# Side-chain swaps in a minibinder against a structural protein

The target was a structural protein, possibly a single domain of it.

Target sequence: MADITHGTWIKGGKAVDAVYQNGVKAYGRNLFSVRDWNAKPDLVSNFIPYMNIQLEPNTAYTLTTNISRNGDGWSDVFLFKDNETPATPTSGADSVSGRTLTTSSTGNVKVGMRNYSVSDGTNWIKLEKGTIATPWSPAPEDVLK

Starting minibinder: SELTPEEKKLKKRLIKEGKKLQKEIIRLSKILGAPPEEISYYRSEPPENITIEQARKAIAEKRAKLRELRRKLREAEQQ

The predicted pose of the binder on its target:
């Protein structure tokens, strides 16, 4: 039986990618790691710090966040494909609307965030495989050794 | 770690140049009919811990974008 460890599902010592209950997605693995965000190379696009995340090629992923829209009424969290140069302005997500994209043939994406920090747990970002978002949970890398 | 006085002055100049380019990009984008989310994206503030290398790259990106916008504006005016 898979067990929950610190808010992430573990089976056989390995992170579980998804859990379904009665055919409904109850959990998706969070692919956005706070540890990795804090350790990322110093990368920016249009003054927005970002992190590269390697995902499966040609595959749908959904990003959600509790970060609300900024004073212009628009997002401060972004999900871009690697072949978008520069990153497109329509890549935003916020507490009202997540963002789903299908990765390119490389599978690499950029996750960007401006004006906020995820370090103290007040603000969060979740990136998960598929088009259906599930409640926030920590990335396995942030809670496993 | 800590920047020298010369590096601090250089970083300040680079950030000032980046903000100047940002303002012009926003102005031309509005003339060309960019939607509000695009304008908000361009209005990003530099991170407090931005490095000199990051600032130089951001300026180069903004200069390239500005050249693209100026080309689009010239094309639109020739219609």
């Amino acid at each position: 039986m898979a067990d929950i460890t610190h808010g992430t599902w573990i089976k056989g010592g390995k992170a579980v990618d998804a859990v379904y209950q009665n055919g409904v997605k109850a959990y998706g693995r969070n692919l956005f790691s706070v540890r990795d965000w804090n350790a990322k190379p110093d990368l920016v696009s249009n003054f927005i710090p970002y992190m590269n995340i390697q995902l499966e090629p040609n595959t749908a992923y959904t990003l959600t966040t509790n970060i609300s829209r900024n004073g212009d009424g628009w997002s401060d969290v972004f999900l871009f494909k690697d072949n978008e140069t520069p990153a497109t302005p329509t890549s935003g997500a916020d507490s009202v609307s997540g963002r789903t994209l299908t990765t390119s043939s490389t599978g690499n994406v950029k996750v960007g965030m401006r004006n906020y920090s995820v370090s103290d747990g007040t603000n969060w970002i979740k990136l998960e495989k598929g088009t259906i978002a599930t409640p926030w949970s920590p990335a396995p890398e942030d809670v496993l050794k | 770690s800590e920047l020298t006085p010369e590096e601090k002055k250089l970083k300040k100049r680079l950030i000032k140049e980046g903000k100047k380019l940002q303002k012009e990009i926003i102005r031309l984008s509005k003339i060309l009919g960019a939607p509000p989310e695009e304008i908000s994206y361009y209005r990003s503030e530099p991170p407090e811990n931005i490095t000199i290398e990051q600032a130089r790259k951001a300026i180069a990106e903004k200069r390239a974008k500005l050249r693209e916008l100026r080309r689009k504006l010239r094309e639109a005016e020739q219609q």

None of these binders was made or assayed, and every structure and effect on binding described here is a computed prediction.

## The binder's loop beside the target's Arg114

The first mutant was S44A. Ser44, in the loop after the binder's second helix, packed against the target's Ile48 and hydrogen-bonded to its Arg114. Relative to the starting design, the swap was predicted to be detrimental to binding. The mutant could not be placed reliably on the target. Alanine is serine without the hydroxyl, so the loss of a polar link to the arginine was a plausible cause.

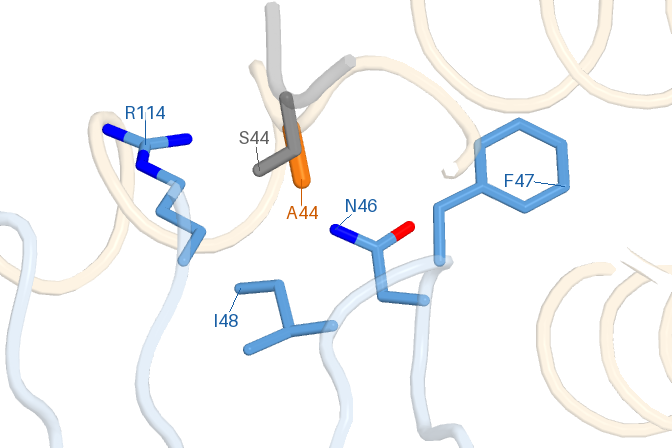
S44A is shown with the target's Asn46, Phe47, Ile48 and Arg114, with the old side chain in gray, the new one in orange and target residues in blue. In every panel, a dashed line is a polar contact in that particular model; the text counts only contacts that most of the models share.

S44Q put a longer polar side chain at the same position, between the target's Ile48 and Arg114. It seemed from the prediction that this mutant bound far less strongly than the starting design, which remained the current lead. Again, no dependable binding arrangement emerged. Glutamine can form hydrogen bonds, but its amide lies farther from the backbone than serine's hydroxyl. Together, the two mutants suggested that this site needed a side chain both small and polar.

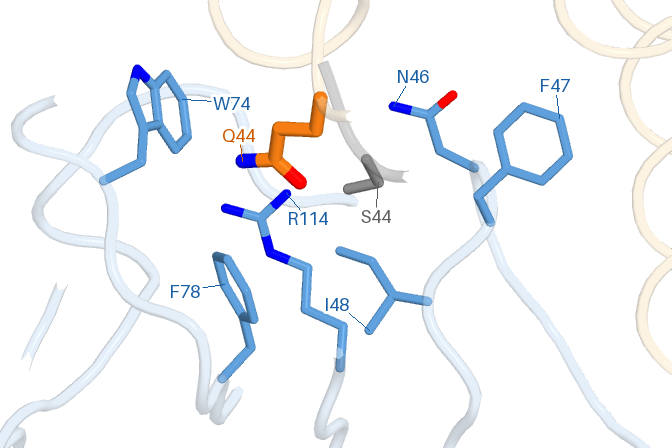
S44Q is shown with nearby target residues, including Ile48, Trp74 and Arg114.

## Around the target's Asn46 and Phe47

Next came K62F, in the binder's third helix, where Lys62 hydrogen-bonded to the target's Asn46 and lay against its Phe47. Predicted binding was greatly enhanced, and the mutant became the current lead.

Phe62 gave up the hydrogen bond but packed against both target residues. A rigid aromatic ring probably covered the target's Phe47 better than a flexible, charged lysine could. Elsewhere, the binder's Gln22 reached Phe47, its Ser44 packed against the target's Arg114, and its Glu45 made a backbone hydrogen bond to the target's Asn115. The binder's Pro36 and Gln54 lost their packing against the target's Trp74 and Asp42, respectively.

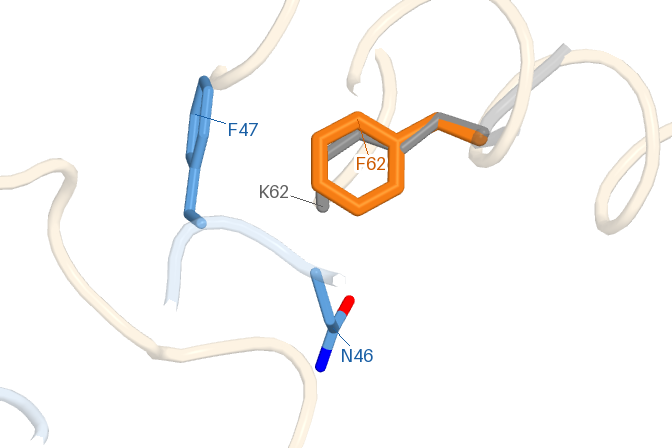
K62F is shown beside the target's Asn46 and Phe47, with the old binder laid onto the new pose.

E61D shortened the neighboring binder residue, Glu61, which hydrogen-bonded to the backbone of the target's Asn46. The swap was judged likely to harm binding relative to the current lead and was not kept. Asp61 made no lasting contact with the target. Aspartate carries the same charge as glutamate but has one less methylene group, so it probably could not span the gap.

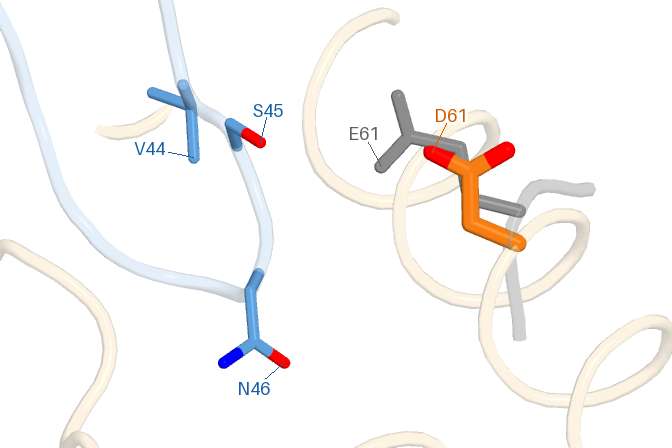
E61D is shown with the target's Val44, Ser45 and Asn46.

I50Y introduced an aromatic ring into the binder's loop, where Ile50 rested against the target's Val44 and Phe47. The mutant appeared, in the model, to bind much less strongly than the current lead.

Tyr50 still touched both residues, but contacts changed elsewhere. The binder's Glu37 gained the target's Pro89, and its Tyr41 gained the target's Ser45 and Pro86. Meanwhile, the binder's Ser40 lost a hydrogen bond to the target's Asp72, and its Ser44 and Glu45 lost their recently acquired contacts with Arg114 and Asn115. The ring may have fitted this spot less well than isoleucine, unsettling the rest of the interface.

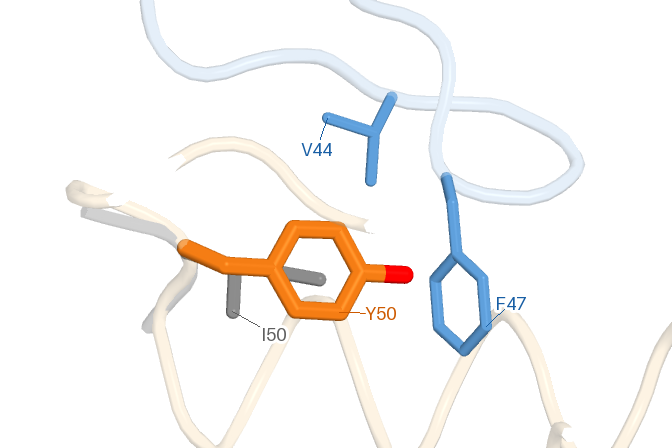
I50Y is shown with the target's Val44 and Phe47, with the old binder laid onto the new pose.

## The second helix and the target's Trp74

Y41E replaced an aromatic residue in the binder's second helix with an acidic one. Tyr41 packed against the target's Asn46, Ile48, Ala87 and Pro89. It also made a backbone hydrogen bond to Asn46 and bonded to the backbone of Ala87. The swap enhanced computed binding, and this mutant, K62F+Y41E, became the current lead.

Glu41 hydrogen-bonded to the target's Asn46 and packed against both that residue and Trp74. Its carboxylate is a good acceptor for an asparagine amide, which may have suited the site better than a bulky ring. The contacts alone did not fully explain the gain, since several of the tyrosine's had been given up.

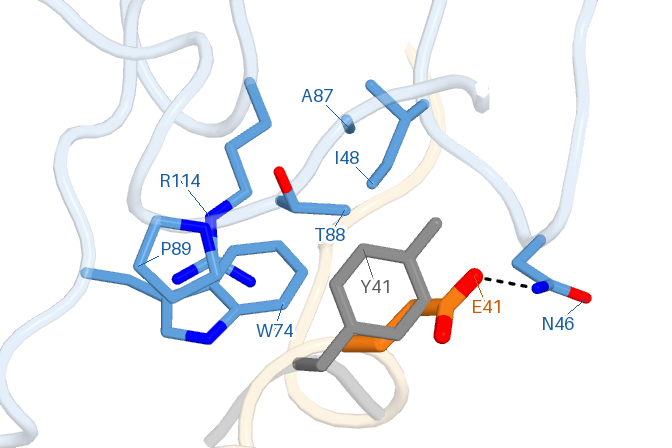
Y41E is shown with target residues including Asn46, Ile48, Trp74, Ala87 and Pro89.

S40K changed the preceding binder residue. Ser40 hydrogen-bonded to the target's Asp72 and Arg114, made a further backbone hydrogen bond to Arg114, and packed against Asp72 and Trp74. Compared with the current lead, the swap was expected to be highly detrimental to binding.

Lys40 kept the packing but none of the hydrogen bonds, and it formed no salt bridge with Asp72. The binder's Ser44 also lost its bond to Arg114, and its Glu45 stopped packing against the target's Asn115. A serine hydroxyl can both donate and accept hydrogen bonds, which suits a place between an acid and a base. Lysine probably brought too much length, along with a positive charge close to the arginine.

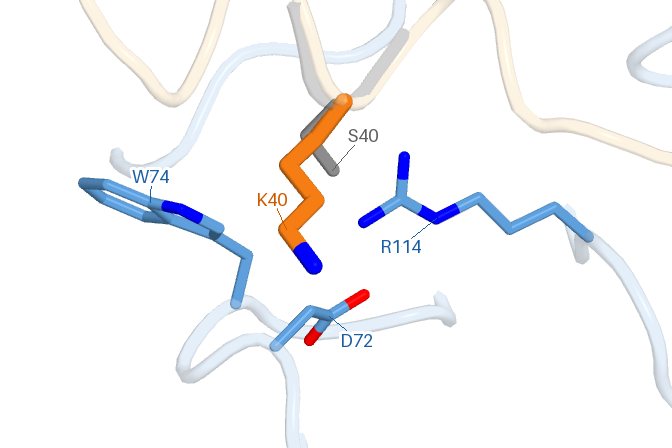
S40K is shown with the target's Asp72, Trp74 and Arg114.

## From the first helix through the loop

I15T lay in the binder's first helix, where Ile15 only grazed the target's Phe47. The mutant seemed to bind about as strongly as the current lead in the prediction, and the swap was not carried forward. Thr15 was just as distant a neighbor. In the loop, the binder's Pro47 gained contact with Phe47, while its Ser44 slipped off the target's Ile48. Position 15 was probably too peripheral for a smaller, more polar side chain to matter.

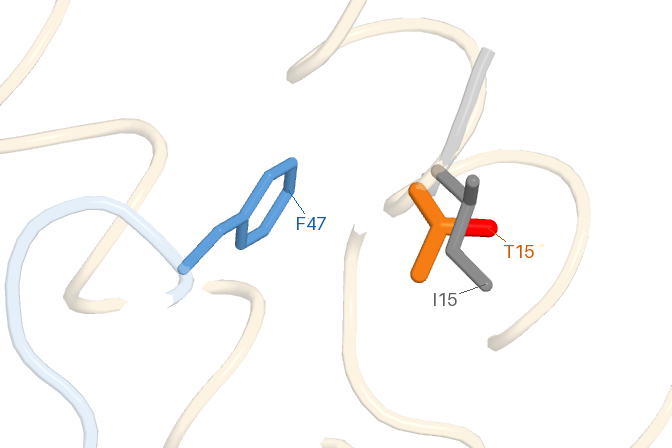
I15T is shown near the target's Phe47.

I50V trimmed one carbon from the binder's Ile50, which touched the target's Val44 and Phe47. Modelled binding was sharply diminished. Val50 still reached Val44 but no longer met Phe47. Since tyrosine had also fared badly here, the position appeared to need a hydrophobic side chain of just the right size and shape to bridge the two.

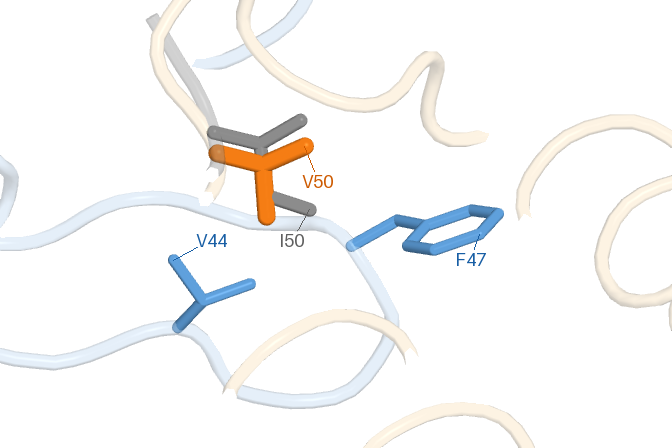
I50V is shown with the target's Val44 and Phe47.

E37L altered the binder's second helix, where Glu37 made a backbone hydrogen bond to the target's Trp74. The swap was predicted to be very harmful to binding relative to the current lead. The calculation did not settle on a credible complex. Leucine has the same backbone groups as glutamate, so the original contact did not explain this result. The loss of charge or the addition of a branched, oily group may have been responsible.

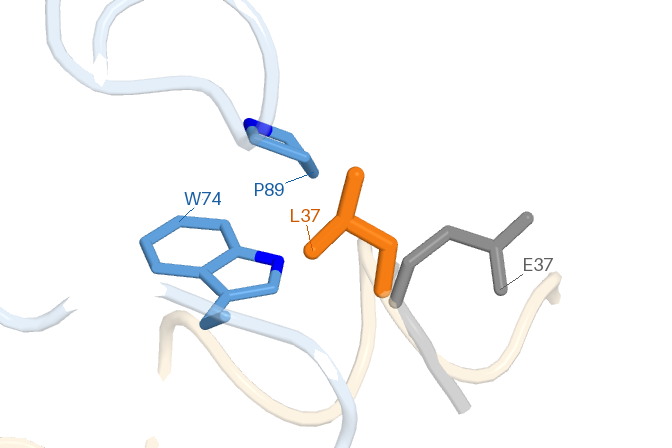
E37L is shown near the target's Trp74 and Pro89, with the mutant laid onto the earlier design's pose.

N49H returned to the binder's loop. Asn49 hydrogen-bonded to the backbone of the target's Trp37 and Asn38 and packed against its Pro41. This mutant appeared to bind far more weakly than the current lead when modelled.

His49 held no stable contact with the target. The binder's Ser44 and Thr51 also came away from the target's Ile48 and Lys40, although its Glu37 and Pro47 picked up the target's Pro89 and Phe47. Asparagine's compact amide can engage two backbone groups at once, and the larger imidazole ring probably could not reproduce that geometry.

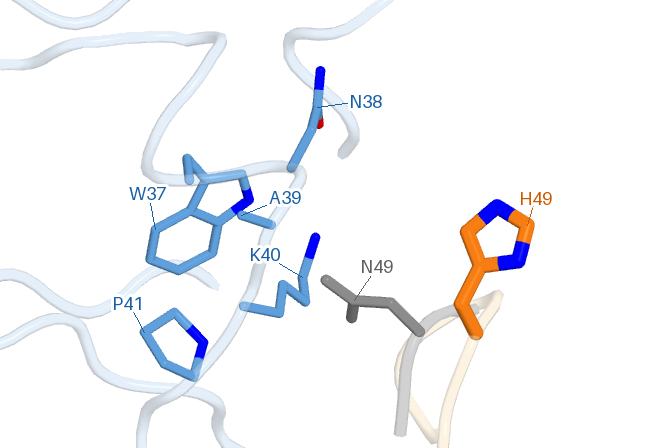
N49H is shown with the target's Trp37, Asn38, Ala39, Lys40 and Pro41.

In P46M, methionine replaced a proline in the binder's loop that lay against the target's Phe47. The swap greatly reduced predicted binding.

Met46 still touched Phe47, but the binder shifted on the target. Its Pro36 met the target's Trp74, and its Arg43 formed a salt bridge with the target's Asp72 and a backbone hydrogen bond to Asn115. In exchange, the binder's Gln22 left Phe47, its Ser40 lost the bond to Asp72, and its Asn49 lost the bond to the target's Asn38. Proline restricts the backbone, so it may have held the loop in a shape that aligned these contacts.

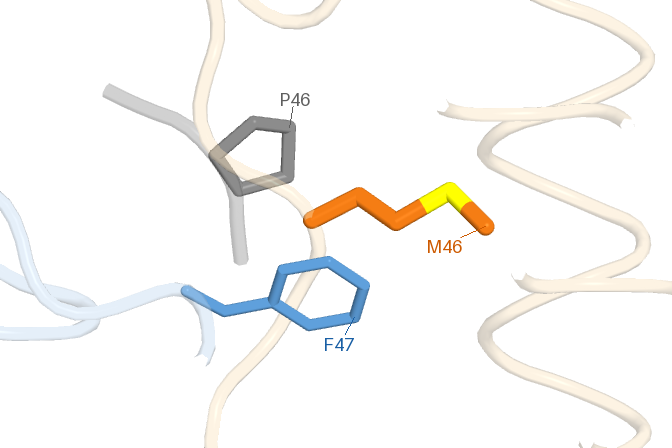
P46M is shown beside the target's Phe47.

## Facing the target's Pro41 to Phe47 stretch

A58M enlarged Ala58, a residue in the binder's third helix that packed against the target's Phe47. The swap was judged likely to be strongly detrimental to binding compared with the current lead. No trustworthy docked structure was obtained. Where a single methyl group already reached the target's ring, methionine probably had no room.

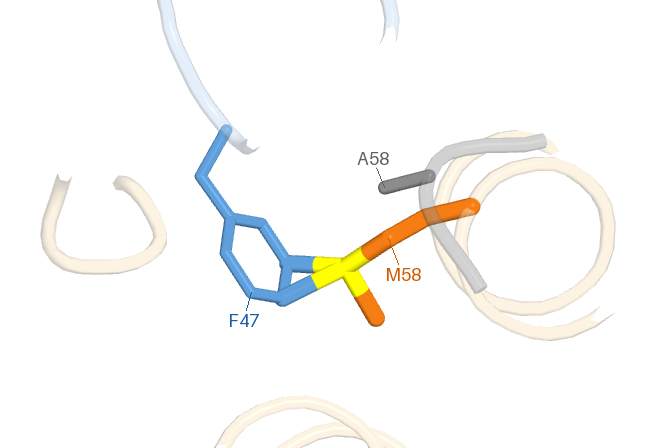
A58M is shown beside the target's Phe47.

Q54R lay one turn earlier in the same helix. The binder's Gln54 hydrogen-bonded to the backbone of the target's Pro41 and packed against Pro41 and Val44. It seemed from the calculation that the mutant bound much less strongly than the current lead.

Arg54 instead lay against the target's Asp42 and Leu43 and formed a salt bridge with Asp42. The original contacts disappeared, and the binder's Ile50 and Thr51 lost hold of the target's Val44 and Lys40. The new charge pair apparently could not repay the loss of a backbone hydrogen bond and the close packing around it.

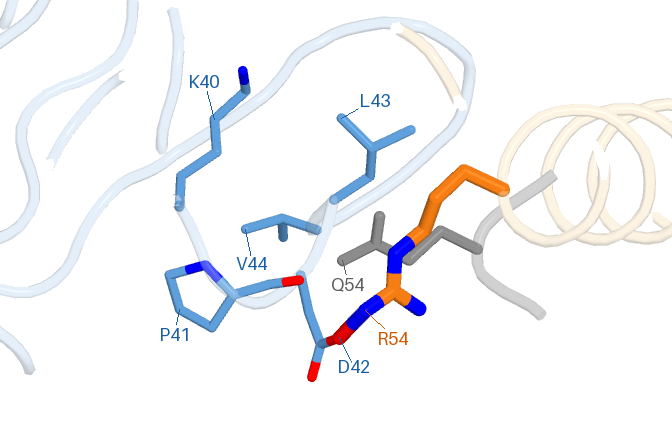
Q54R is shown with the target's Lys40, Pro41, Asp42, Leu43 and Val44.

K19R exchanged one basic residue for another in the binder's first helix, where Lys19 just brushed the target's Phe47. Predicted binding was essentially unaffected, and the current lead stayed as it was. Arg19 did pack against Phe47, as a flat guanidinium group can against an aromatic ring. This contact at the rim was probably too minor to make a difference.

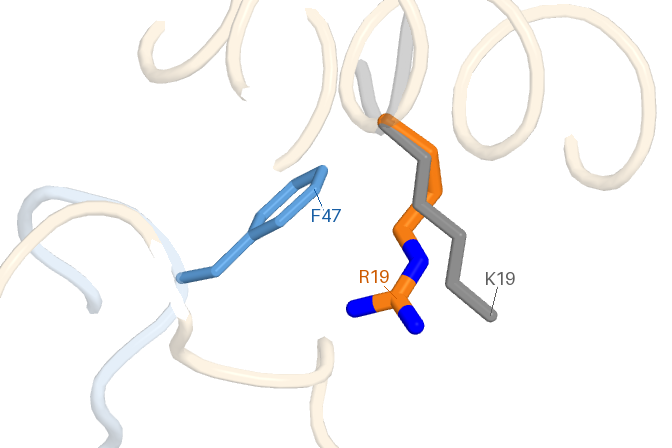
K19R is shown near the target's Phe47.

I50W placed tryptophan where the binder's Ile50 bridged the target's Val44 and Phe47. Relative to the current lead, the swap was expected to damage binding severely. The mutant's position on the target was left uncertain. The indole was probably too large for a space that, judging by tyrosine and valine as well, closely matched isoleucine.

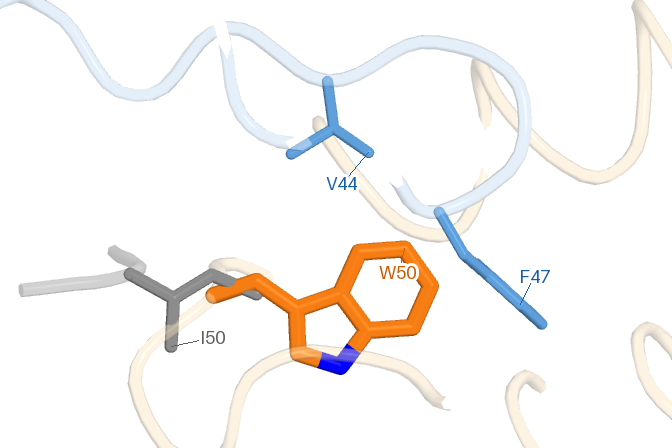
I50W is shown with the target's Val44 and Phe47.

## The interface as a whole

The best design overall was K62F+Y41E. Its interface was modelled with confidence, and its predicted binding was far better than that of the starting design.

Final sequence: SELTPEEKKLKKRLIKEGKKLQKEIIRLSKILGAPPEEISEYRSEPPENITIEQARKAIAEFRAKLRELRRKLREAEQQ

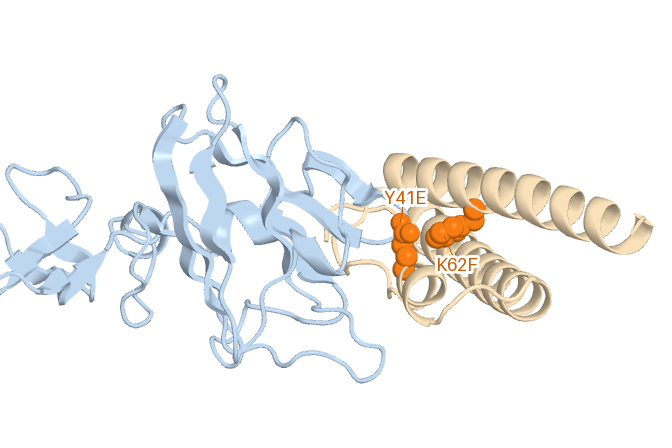
The whole final complex is shown with the target in pale blue, the binder in pale orange, and the side chains changed by K62F+Y41E as orange spheres.

The predictions favored a binder that closely surrounded the target's Phe47. On the binder, this meant an aromatic phenylalanine at 62, a small alanine at 58, a rigid proline at 46, and an isoleucine at 50 that also reached the target's Val44. Positions 15 and 19, at the rim, each tolerated the swap tried.

Around that hydrophobic center, the models favored polar side chains of the right length. The binder's Ser40 and Ser44 engaged the target's Arg114, with Ser40 also bonding to Asp72. Glutamates at binder positions 41 and 61 held the target's Asn46, while the binder's Asn49 and Gln54 bonded to the target's backbone at Trp37, Asn38 and Pro41. Glutamate was also preferred to leucine at binder position 37, for reasons that remained unclear.

The predictions argued against enlarging the binder's side chains at 40, 44, 49, 50 or 58, shortening those at 50 or 61, and removing the hydroxyl at 44 or the proline at 46. They also disfavored trading the backbone hydrogen bond made by position 54 for a salt bridge.